Client: The target is a C_GCAxxG_C_C family protein from Desulfuromonadales.

Target sequence: MPESATVAEKAGMLFASGHNCTQAVFVATTGEEDPRILKMAEAFGGGIGGAKCLCGAVTGGVMALSIKDRGHLAARLVEEFKQNHRATCCAALSKSFRWNSREHRENCRRITQETAALTARLLQE

Starting minibinder: SSEMLDKSSQKIINMLKSIMKAIKKAMKEEEDEEYKKEFKKSVEKFKEIMQKFLKLLLEEEKQ

Here is the predicted structure of the unmutated complex.
């Protein structure tokens, strides 16, 4: 991964390489690759346990804030995410796309990049 | 105090607590009843995932 890439670009590349949105946001914003954390994050892509809520990218951001001792900002991440995307549930965010289509994945990649950037900004406050 | 858990395991537990709080906040603020039902399913699924993962962490610490 190029060291000059933005956090959003890193998250998008991680997503494209086979990580789910939770893993991509978490790794791009923290650099942490603890296999226990990544295994846990596998359950959150596409919504928690397949329930399609909460967005896995937001979950990854919450995890990143927590591990960096900024857990008190998790509520703000959720609020700003909802302000930007008008929903926090995968079903709502992807309602225009067939589930698992290329368009669905492209929308998820965009959301993953945007969430990583938002999370990174909150990590710097 | 959980003296049987190391620092990295405690950070993972704190992550799980933060995720649950985020789910509940999103659910409480959701106005659409269909999506609120989906969040309720997510809470139940997350509890299952949390219990299984916490069990694995404790078993790992006993080695």
């Amino acid at each position: 991964m190029p060291e000059s890439a933005t956090v959003a670009e890193k998250a998008g590349m991680l997503f494209a390489s086979g990580h789910n949105c939770t893993q991509a946001v978490f790794v791009a914003t923290t650099g942490e690759e603890d296999p226990r954390i990544l295994k846990m994050a596998e359950a959150f892509g596409g919504g928690i346990g397949g329930a399609k809520c909460l967005c896995g990218a937001v979950t990854g951001g919450v995890m990143a804030l927590s591990i960096k001792d900024r857990g008190h900002l998790a509520a703000r991440l959720v609020e700003e995410f909802k302000q930007n995307h008008r929903a926090t549930c995968c079903a709502a965010l992807s309602k225009s796309f067939r589930w698992n289509s290329r368009e669905h994945r492209e929308n998820c990649r965009r959301i993953t990049q945007e969430t990583a950037a938002l999370t990174a900004r909150l990590l710097q406050e | 105090s959980s003296e049987m858990l190391d620092k990295s395991s405690q950070k993972i537990i704190n992550m799980l607590k933060s995720i649950m709080k985020a789910i509940k906040k999103a659910m409480k603020e959701e106005e659409d009843e269909e999506y609120k039902k989906e969040f309720k399913k997510s809470v139940e699924k997350f509890k299952e995932i949390m219990q299984k993962f916490l069990k694995l962490l404790l078993e790992e610490e006993k080695q």

Consultant: All structures and binding effects here are computed predictions, not laboratory measurements.

Client: What does E38R do? The binder's Glu38 rests against the target's Cys53.

Consultant: Predicted binding is essentially unchanged, so the starting design stays. Arg38 keeps that contact, reaches the target's Cys89 and Ala91, and hydrogen-bonds to its Ala51 backbone, without a clear benefit.

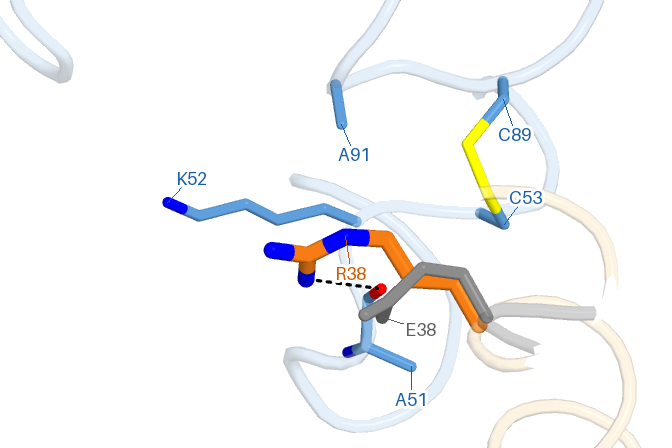
E38R beside target Ala51, Cys53, Cys89 and Ala91, with the old side chain gray, the new one orange and target residues blue. The close-ups each come from a single predicted structure, whose polar contacts are dashed; a bond that most other predictions lack is treated as absent in the text.

Client: And A22L/Y35A/F39Y? Ala22 grazes the target's Leu54, Val62 and Val78, Tyr35 covers its Ala91 and Ala92, and Phe39 sits against its Cys53, Leu54, Thr88 and Cys89.

Consultant: That is a large predicted loss. Leu22 makes firmer contact and Tyr39 hydrogen-bonds to Thr88, but Tyr39 leaves Leu54 and Ala35 has no lasting contact. Lost nonpolar coverage may outweigh the additions.

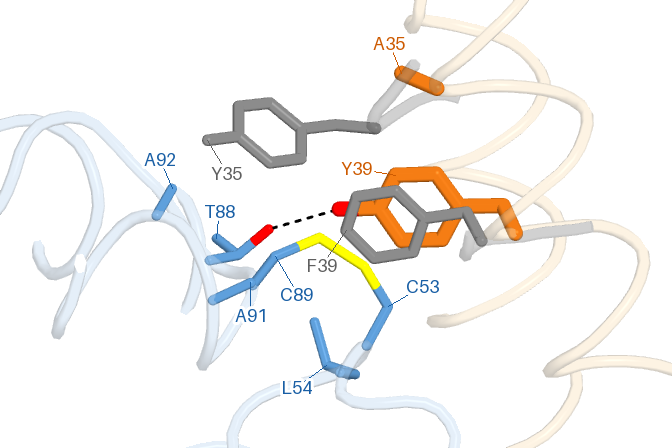
F39Y and Y35A with target Cys53, Leu54, Thr88, Cys89, Ala91 and Ala92.

Client: What about M15L/A26V/L57F? Met15 lies among the target's Phe26, Ile37, Met63 and Ile67, with a backbone hydrogen bond to its Ser66. Ala26 skims its Leu54, Val78 and Thr88, and Leu57 meets its Arg36.

Consultant: The design is predicted to bind much worse. Leu15 picks up the target's Met40 but loses Phe26 and the Ser66 bond, while the other two keep similar contacts. Branched leucine may lack methionine's reach, though no mutation is isolated.

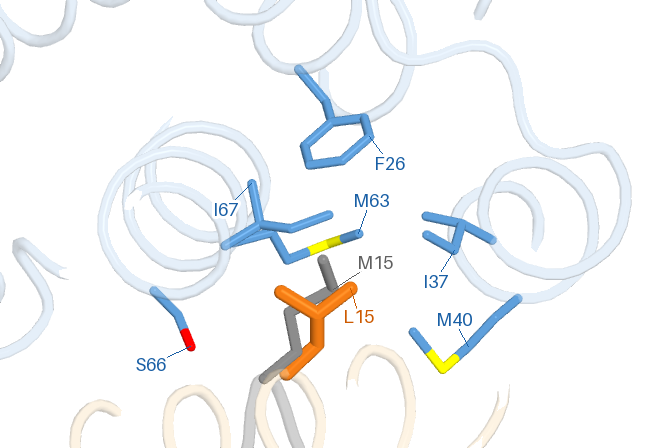
M15L among target Phe26, Ile37, Met40, Met63, Ser66 and Ile67.

Client: How does D6S/A26R/S42I fare? Asp6 brushes the target's Arg36, Ala26 makes only light contact, and Ser42 hydrogen-bonds to the target's Cys53 backbone.

Consultant: It is strongly disfavored by the calculation. Ser6 has no stable partner. Arg26 hydrogen-bonds to the target's Thr88 but brings positive charge near its Lys82. Ile42 touches the target's Ile48 and Cys53 but gives up the hydrogen bond. Both the repulsion and the missing bond could contribute.

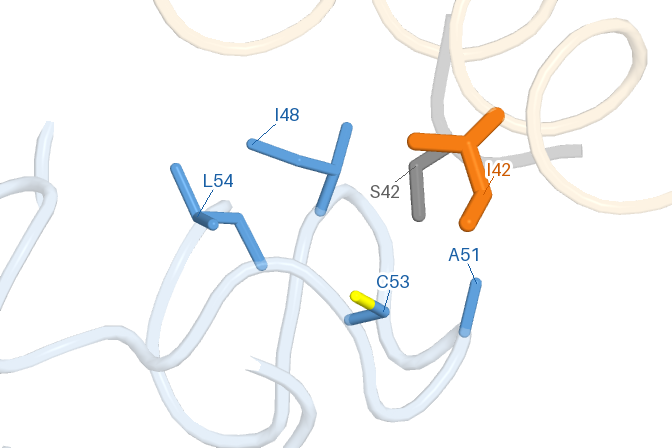
S42I near target Ile48, Ala51, Cys53 and Leu54.

Client: And F53W? Phe53 leans on the target's Met40.

Consultant: The modelled interaction gets stronger, making this the best design so far. Trp53 keeps Met40 and extends to the target's Arg36 and Lys39, while the binder's Leu57 eases away from Arg36. The broader ring probably covers both the methionine and the nonpolar stems of those charged side chains.

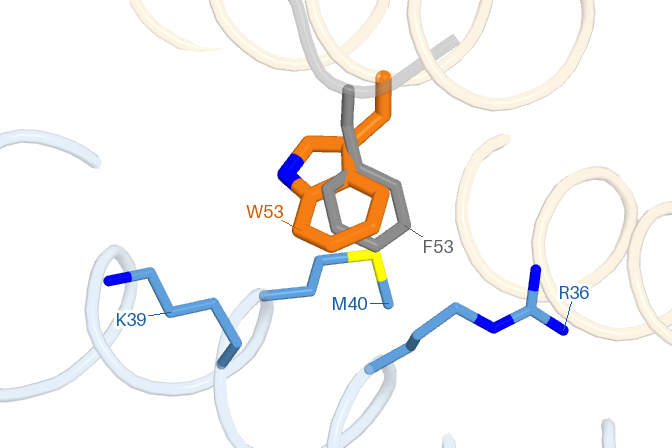
F53W with target Arg36, Lys39 and Met40.

Client: With Trp53 in place, what does L57N do? Leu57 now only grazes the target's Arg36.

Consultant: It is computed to be unfavorable. Asn57 hydrogen-bonds to Arg36, but the binder's Trp53 loses the target's Arg36 and Lys39. An exposed hydrogen bond seems a poor trade for that ring contact.

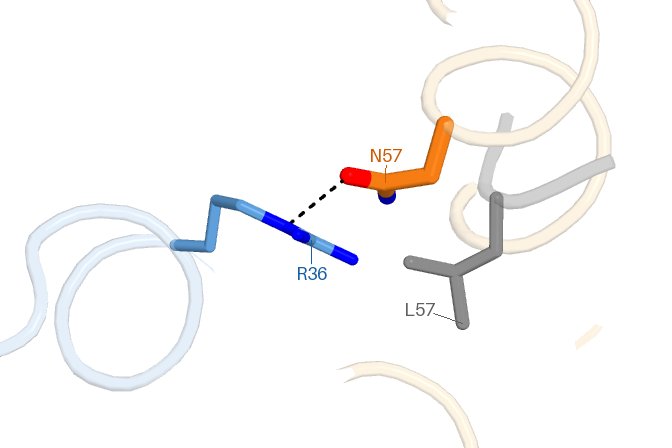
L57N beside target Arg36.

Client: What about K11Q/F39L/L57W? Lys11 skims the target's Ser66 and Ile67, Phe39 covers its patch around Leu54, and Leu57 brushes its Arg36.

Consultant: This is predicted to bind worse. Gln11 settles against Ile67 and Trp57 against Arg36, but Leu39 loses the target's Leu54 and Thr88. The binder's Ile12, Met15 and Ile23 also shed contacts, suggesting a looser fit along the first helix.

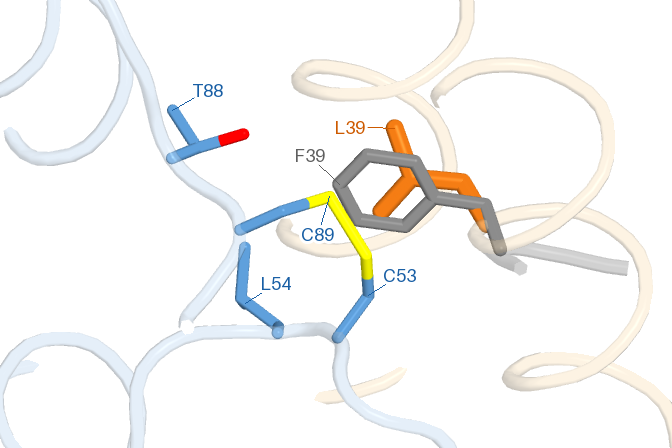
F39L with target Cys53, Leu54, Thr88 and Cys89.

Client: And I12Q/K41Y/E60H? Ile12 nestles against the target's Arg36, Ile37 and Met40, Lys41 just reaches its Ala51, and Glu60 forms a salt bridge with Arg36.

Consultant: The modelled interaction gets weaker. Tyr41 rests on Ala51, but Gln12 retains only Ile37, and His60 replaces the salt bridge with a hydrogen bond. The binder's Trp53 also slips off Arg36 and the target's Lys39. This region probably prefers nonpolar cover with a negative charge alongside.

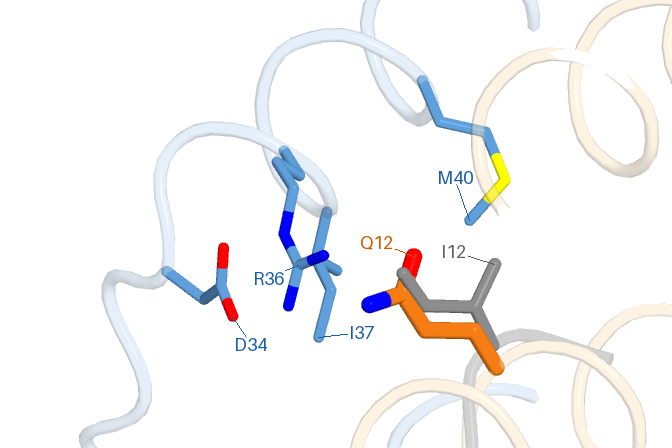
I12Q near target Asp34, Arg36, Ile37 and Met40.

Client: What does L57F do alone, given Leu57's light touch on the target's Arg36?

Consultant: It gives a predicted loss. Phe57 lies against Arg36, but the binder's Ile12 loses the target's Arg36 and Ile37, and its Met15 loses the target's Met40. The ring may shift the neighboring helix out of position.

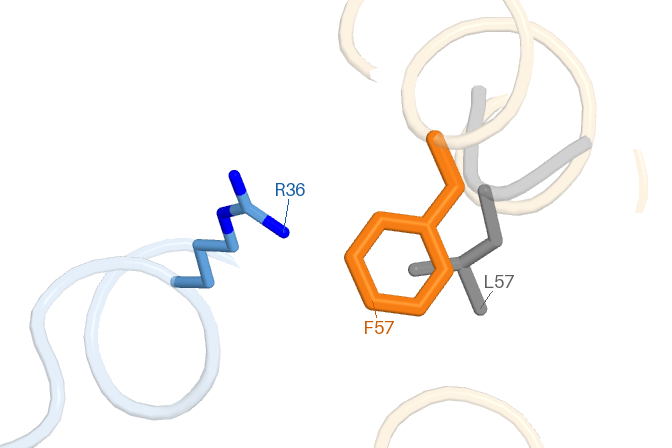
L57F beside target Arg36.

Client: How about S18H/K25F/F46H? Ser18 skims the target's Val62 and Ser66. Lys25 lies along its Ala75, Val78 and Glu79, forming a salt bridge with the glutamate, and Phe46 contacts its Phe44 and Ile48.

Consultant: The calculation favors this, and it becomes the best design so far. His18 hydrogen-bonds to Ser66 and reaches the target's Gly71. Phe25 covers the same residues without the salt bridge, His46 keeps its predecessor's partners, and the binder's Glu29 no longer sits near the like-charged Glu79. Fuller surface coverage and less repulsion may help, but the mutations share the credit.

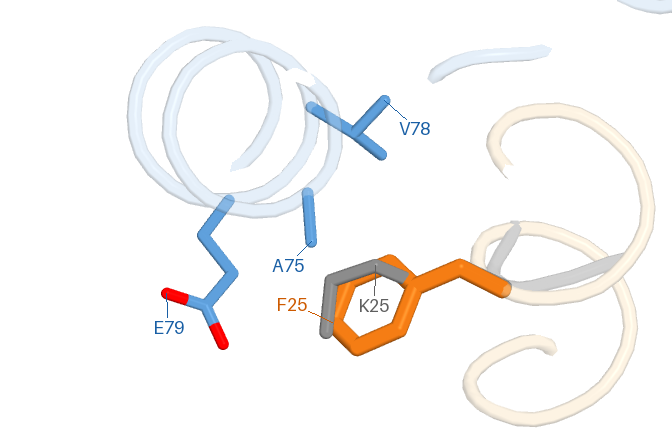
K25F with target Ala75, Val78 and Glu79.

Client: From there, what about D6Q/E38L/L57W? Asp6 has no lasting contact, Glu38 touches the target's Cys53, and Leu57 grazes its Arg36.

Consultant: The combination is computed to be unfavorable. Gln6 stays free, Leu38 adds the target's Cys89, and Trp57 meets Arg36. The binder's Met15 again loses the target's Met40, so a ring at 57 is a plausible cause.

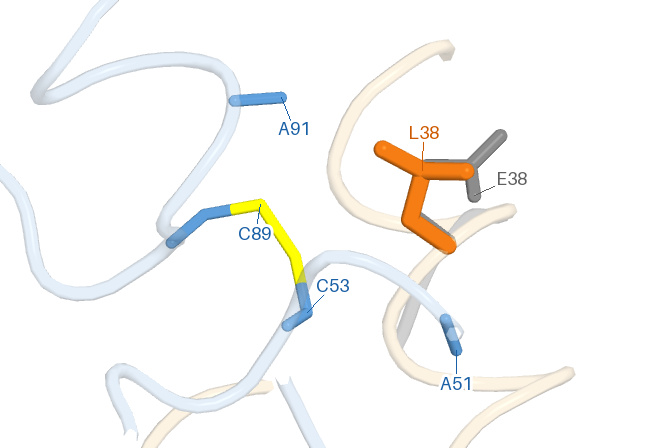
E38L near target Ala51, Cys53, Cys89 and Ala91.

Client: And D6S/I23L/F25H? Asp6 is free, Ile23 contacts the target's Ile48 and Leu54, and Phe25 covers its Ala75, Val78 and Glu79.

Consultant: Predicted binding holds about level, so the best design so far stands. Ser6 remains free and Leu23 loses Leu54, while His25 keeps the ring's contacts and hydrogen-bonds to Glu79. These effects may cancel, or each may be small.

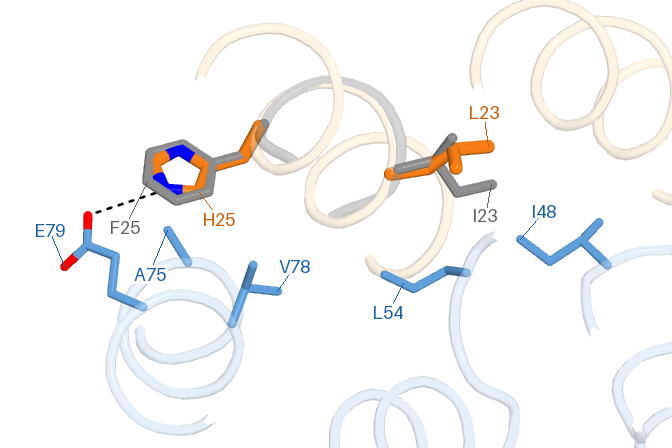
F25H and I23L with target Ile48, Leu54, Ala75, Val78 and Glu79.

Client: What happens with M15I/E29Q/S42W? Met15 fills the target's hydrophobic site by Phe26, Glu29 has a backbone hydrogen bond with its Lys82, and Ser42 bonds to its Cys53 backbone.

Consultant: The modelled interaction gets much weaker. Ile15 loses the target's Phe26 and Ile37, and the bonds at 29 and 42 disappear. Trp42 reaches the target's Ala43, Phe44 and Ala51, while the binder's His46 and Ile49 lose Phe44. Tryptophan may displace its neighbors, compounding a poorer fit at 15.

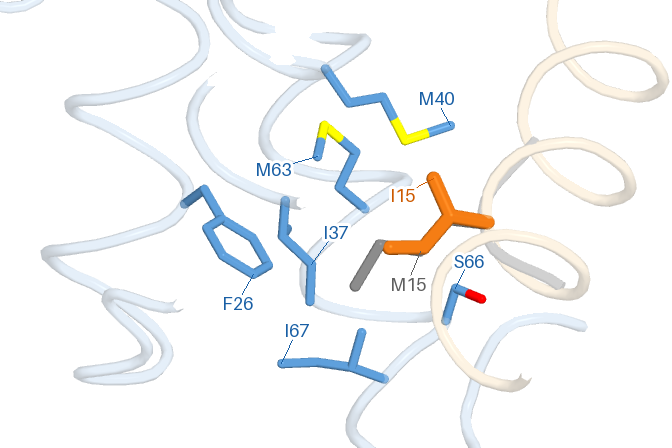
M15I among target Phe26, Ile37, Met40, Met63, Ser66 and Ile67.

Client: And E29K alone, where Glu29 has that backbone bond with the target's Lys82?

Consultant: It is computed to be about neutral and is not kept. Lys29 preserves the bond, which presumably depends little on side-chain charge.

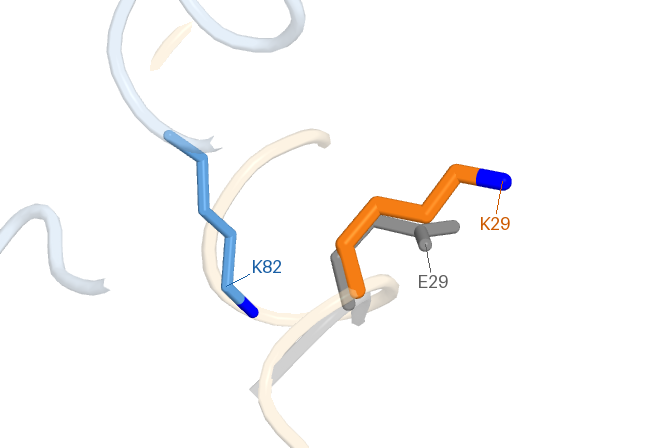
E29K beside target Lys82.

Client: What about N14S? Asn14 brushes the target's Ser66.

Consultant: Predicted binding hardly moves, so Asn14 stays. Ser14 makes similarly faint contact, suggesting that this position contributes little.

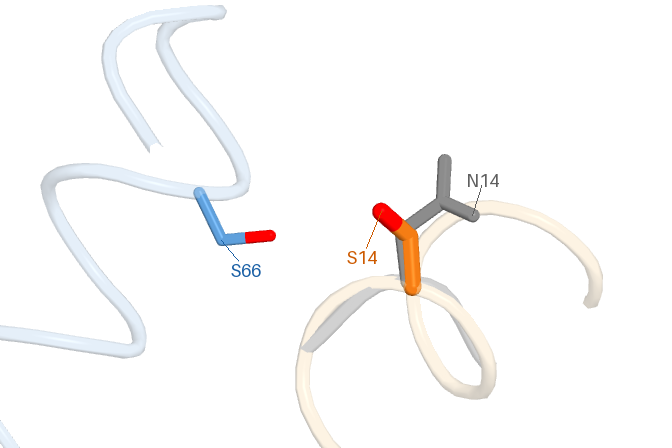
N14S beside target Ser66.

Client: How does D6H/L16K/E29K do? Asp6 is free, Leu16 rests on the target's Met40, and Glu29 bonds with its Lys82.

Consultant: It brings a large predicted loss. His6 stays free and Lys29 keeps the bond, but Lys16 leaves Met40, as does the binder's Met15. Since E29K alone is neutral and position 6 makes no contact, charge at the nonpolar position 16 is the likeliest cause.

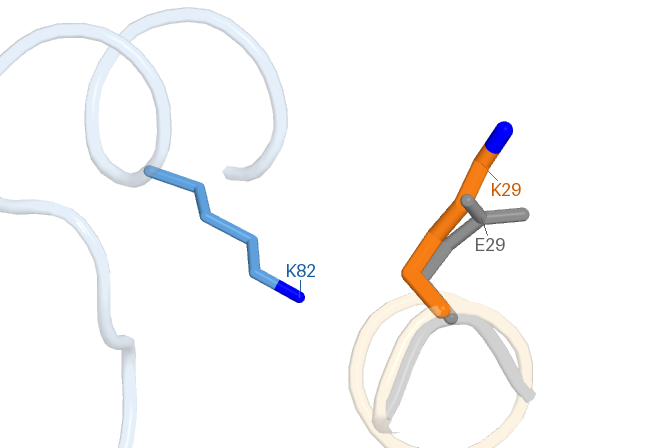
E29K with target Lys82.

Client: And N14Q/L16R/F39L? Asn14 grazes the target's Ser66, Leu16 touches its Met40, and Phe39 covers its Cys53, Leu54, Thr88 and Cys89.

Consultant: This is predicted to bind far worse. Gln14 remains peripheral, Arg16 has no stable target contact, and Leu39 loses Thr88. Positive charge at 16 again looks costly, though the smaller side chain at 39 may contribute.

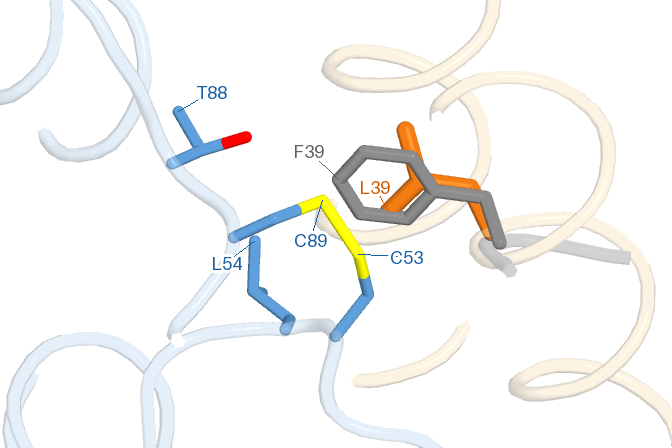
F39L near target Cys53, Leu54, Thr88 and Cys89.

Client: Which design is best overall?

Consultant: The one carrying S18H/K25F/F46H/F53W. It is predicted to bind far better than the start, and its interface is modelled with confidence.

Final sequence: SSEMLDKSSQKIINMLKHIMKAIKFAMKEEEDEEYKKEFKKSVEKHKEIMQKWLKLLLEEEKQ

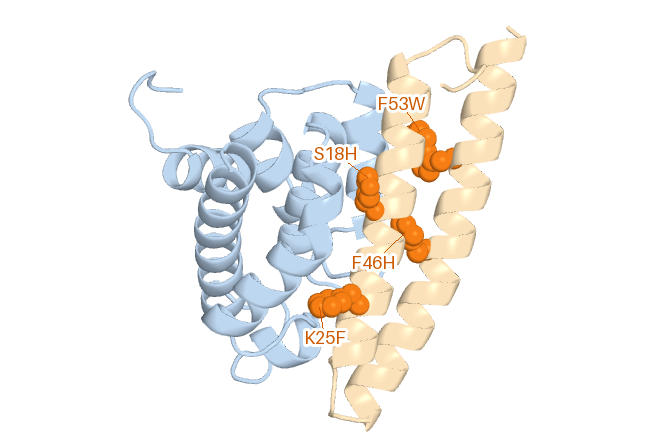
The final complex, with the target pale blue, the binder pale orange and side chains that differ from the start as orange spheres.

Client: What does this target want from a binder?

Consultant: The predictions favor broad nonpolar contact from both helices. On the binder's first helix, Ile12, Met15, Leu16, Ile19 and Ile23 cover the target's hydrophobic surface, including Ile37, Met40, Phe44, Leu54 and Met63, with the long, unbranched Met15 reaching Phe26. On the second, Tyr35 and Phe39 supply aromatic cover around the target's Cys53 and Ala91. Trp53, spanning the target's Arg36, Lys39 and Met40, is the only gain traced to a single mutation.

His18, Phe25 and His46 are favored as a set, and histidine also seems tolerated at 25. The favored polar contacts include the binder's small Ser42 bonding to the target's Cys53 backbone, and its Ser8, Ser9 and Glu60 engaging the target's Arg36. Binder positions 14, 29 and 38 each accept a single mutation with little predicted effect.

The calculations argue against replacing Leu57 with asparagine or an aromatic ring. With less certainty, because these mutations come in combinations, they also disfavor positive charge at 16 or 26, glutamine at 12, branched side chains at 15, bulk at 42, and giving up Tyr35, Phe39 or Glu60. New contacts that come at the expense of the existing nonpolar fit tend to accompany weaker predicted binding.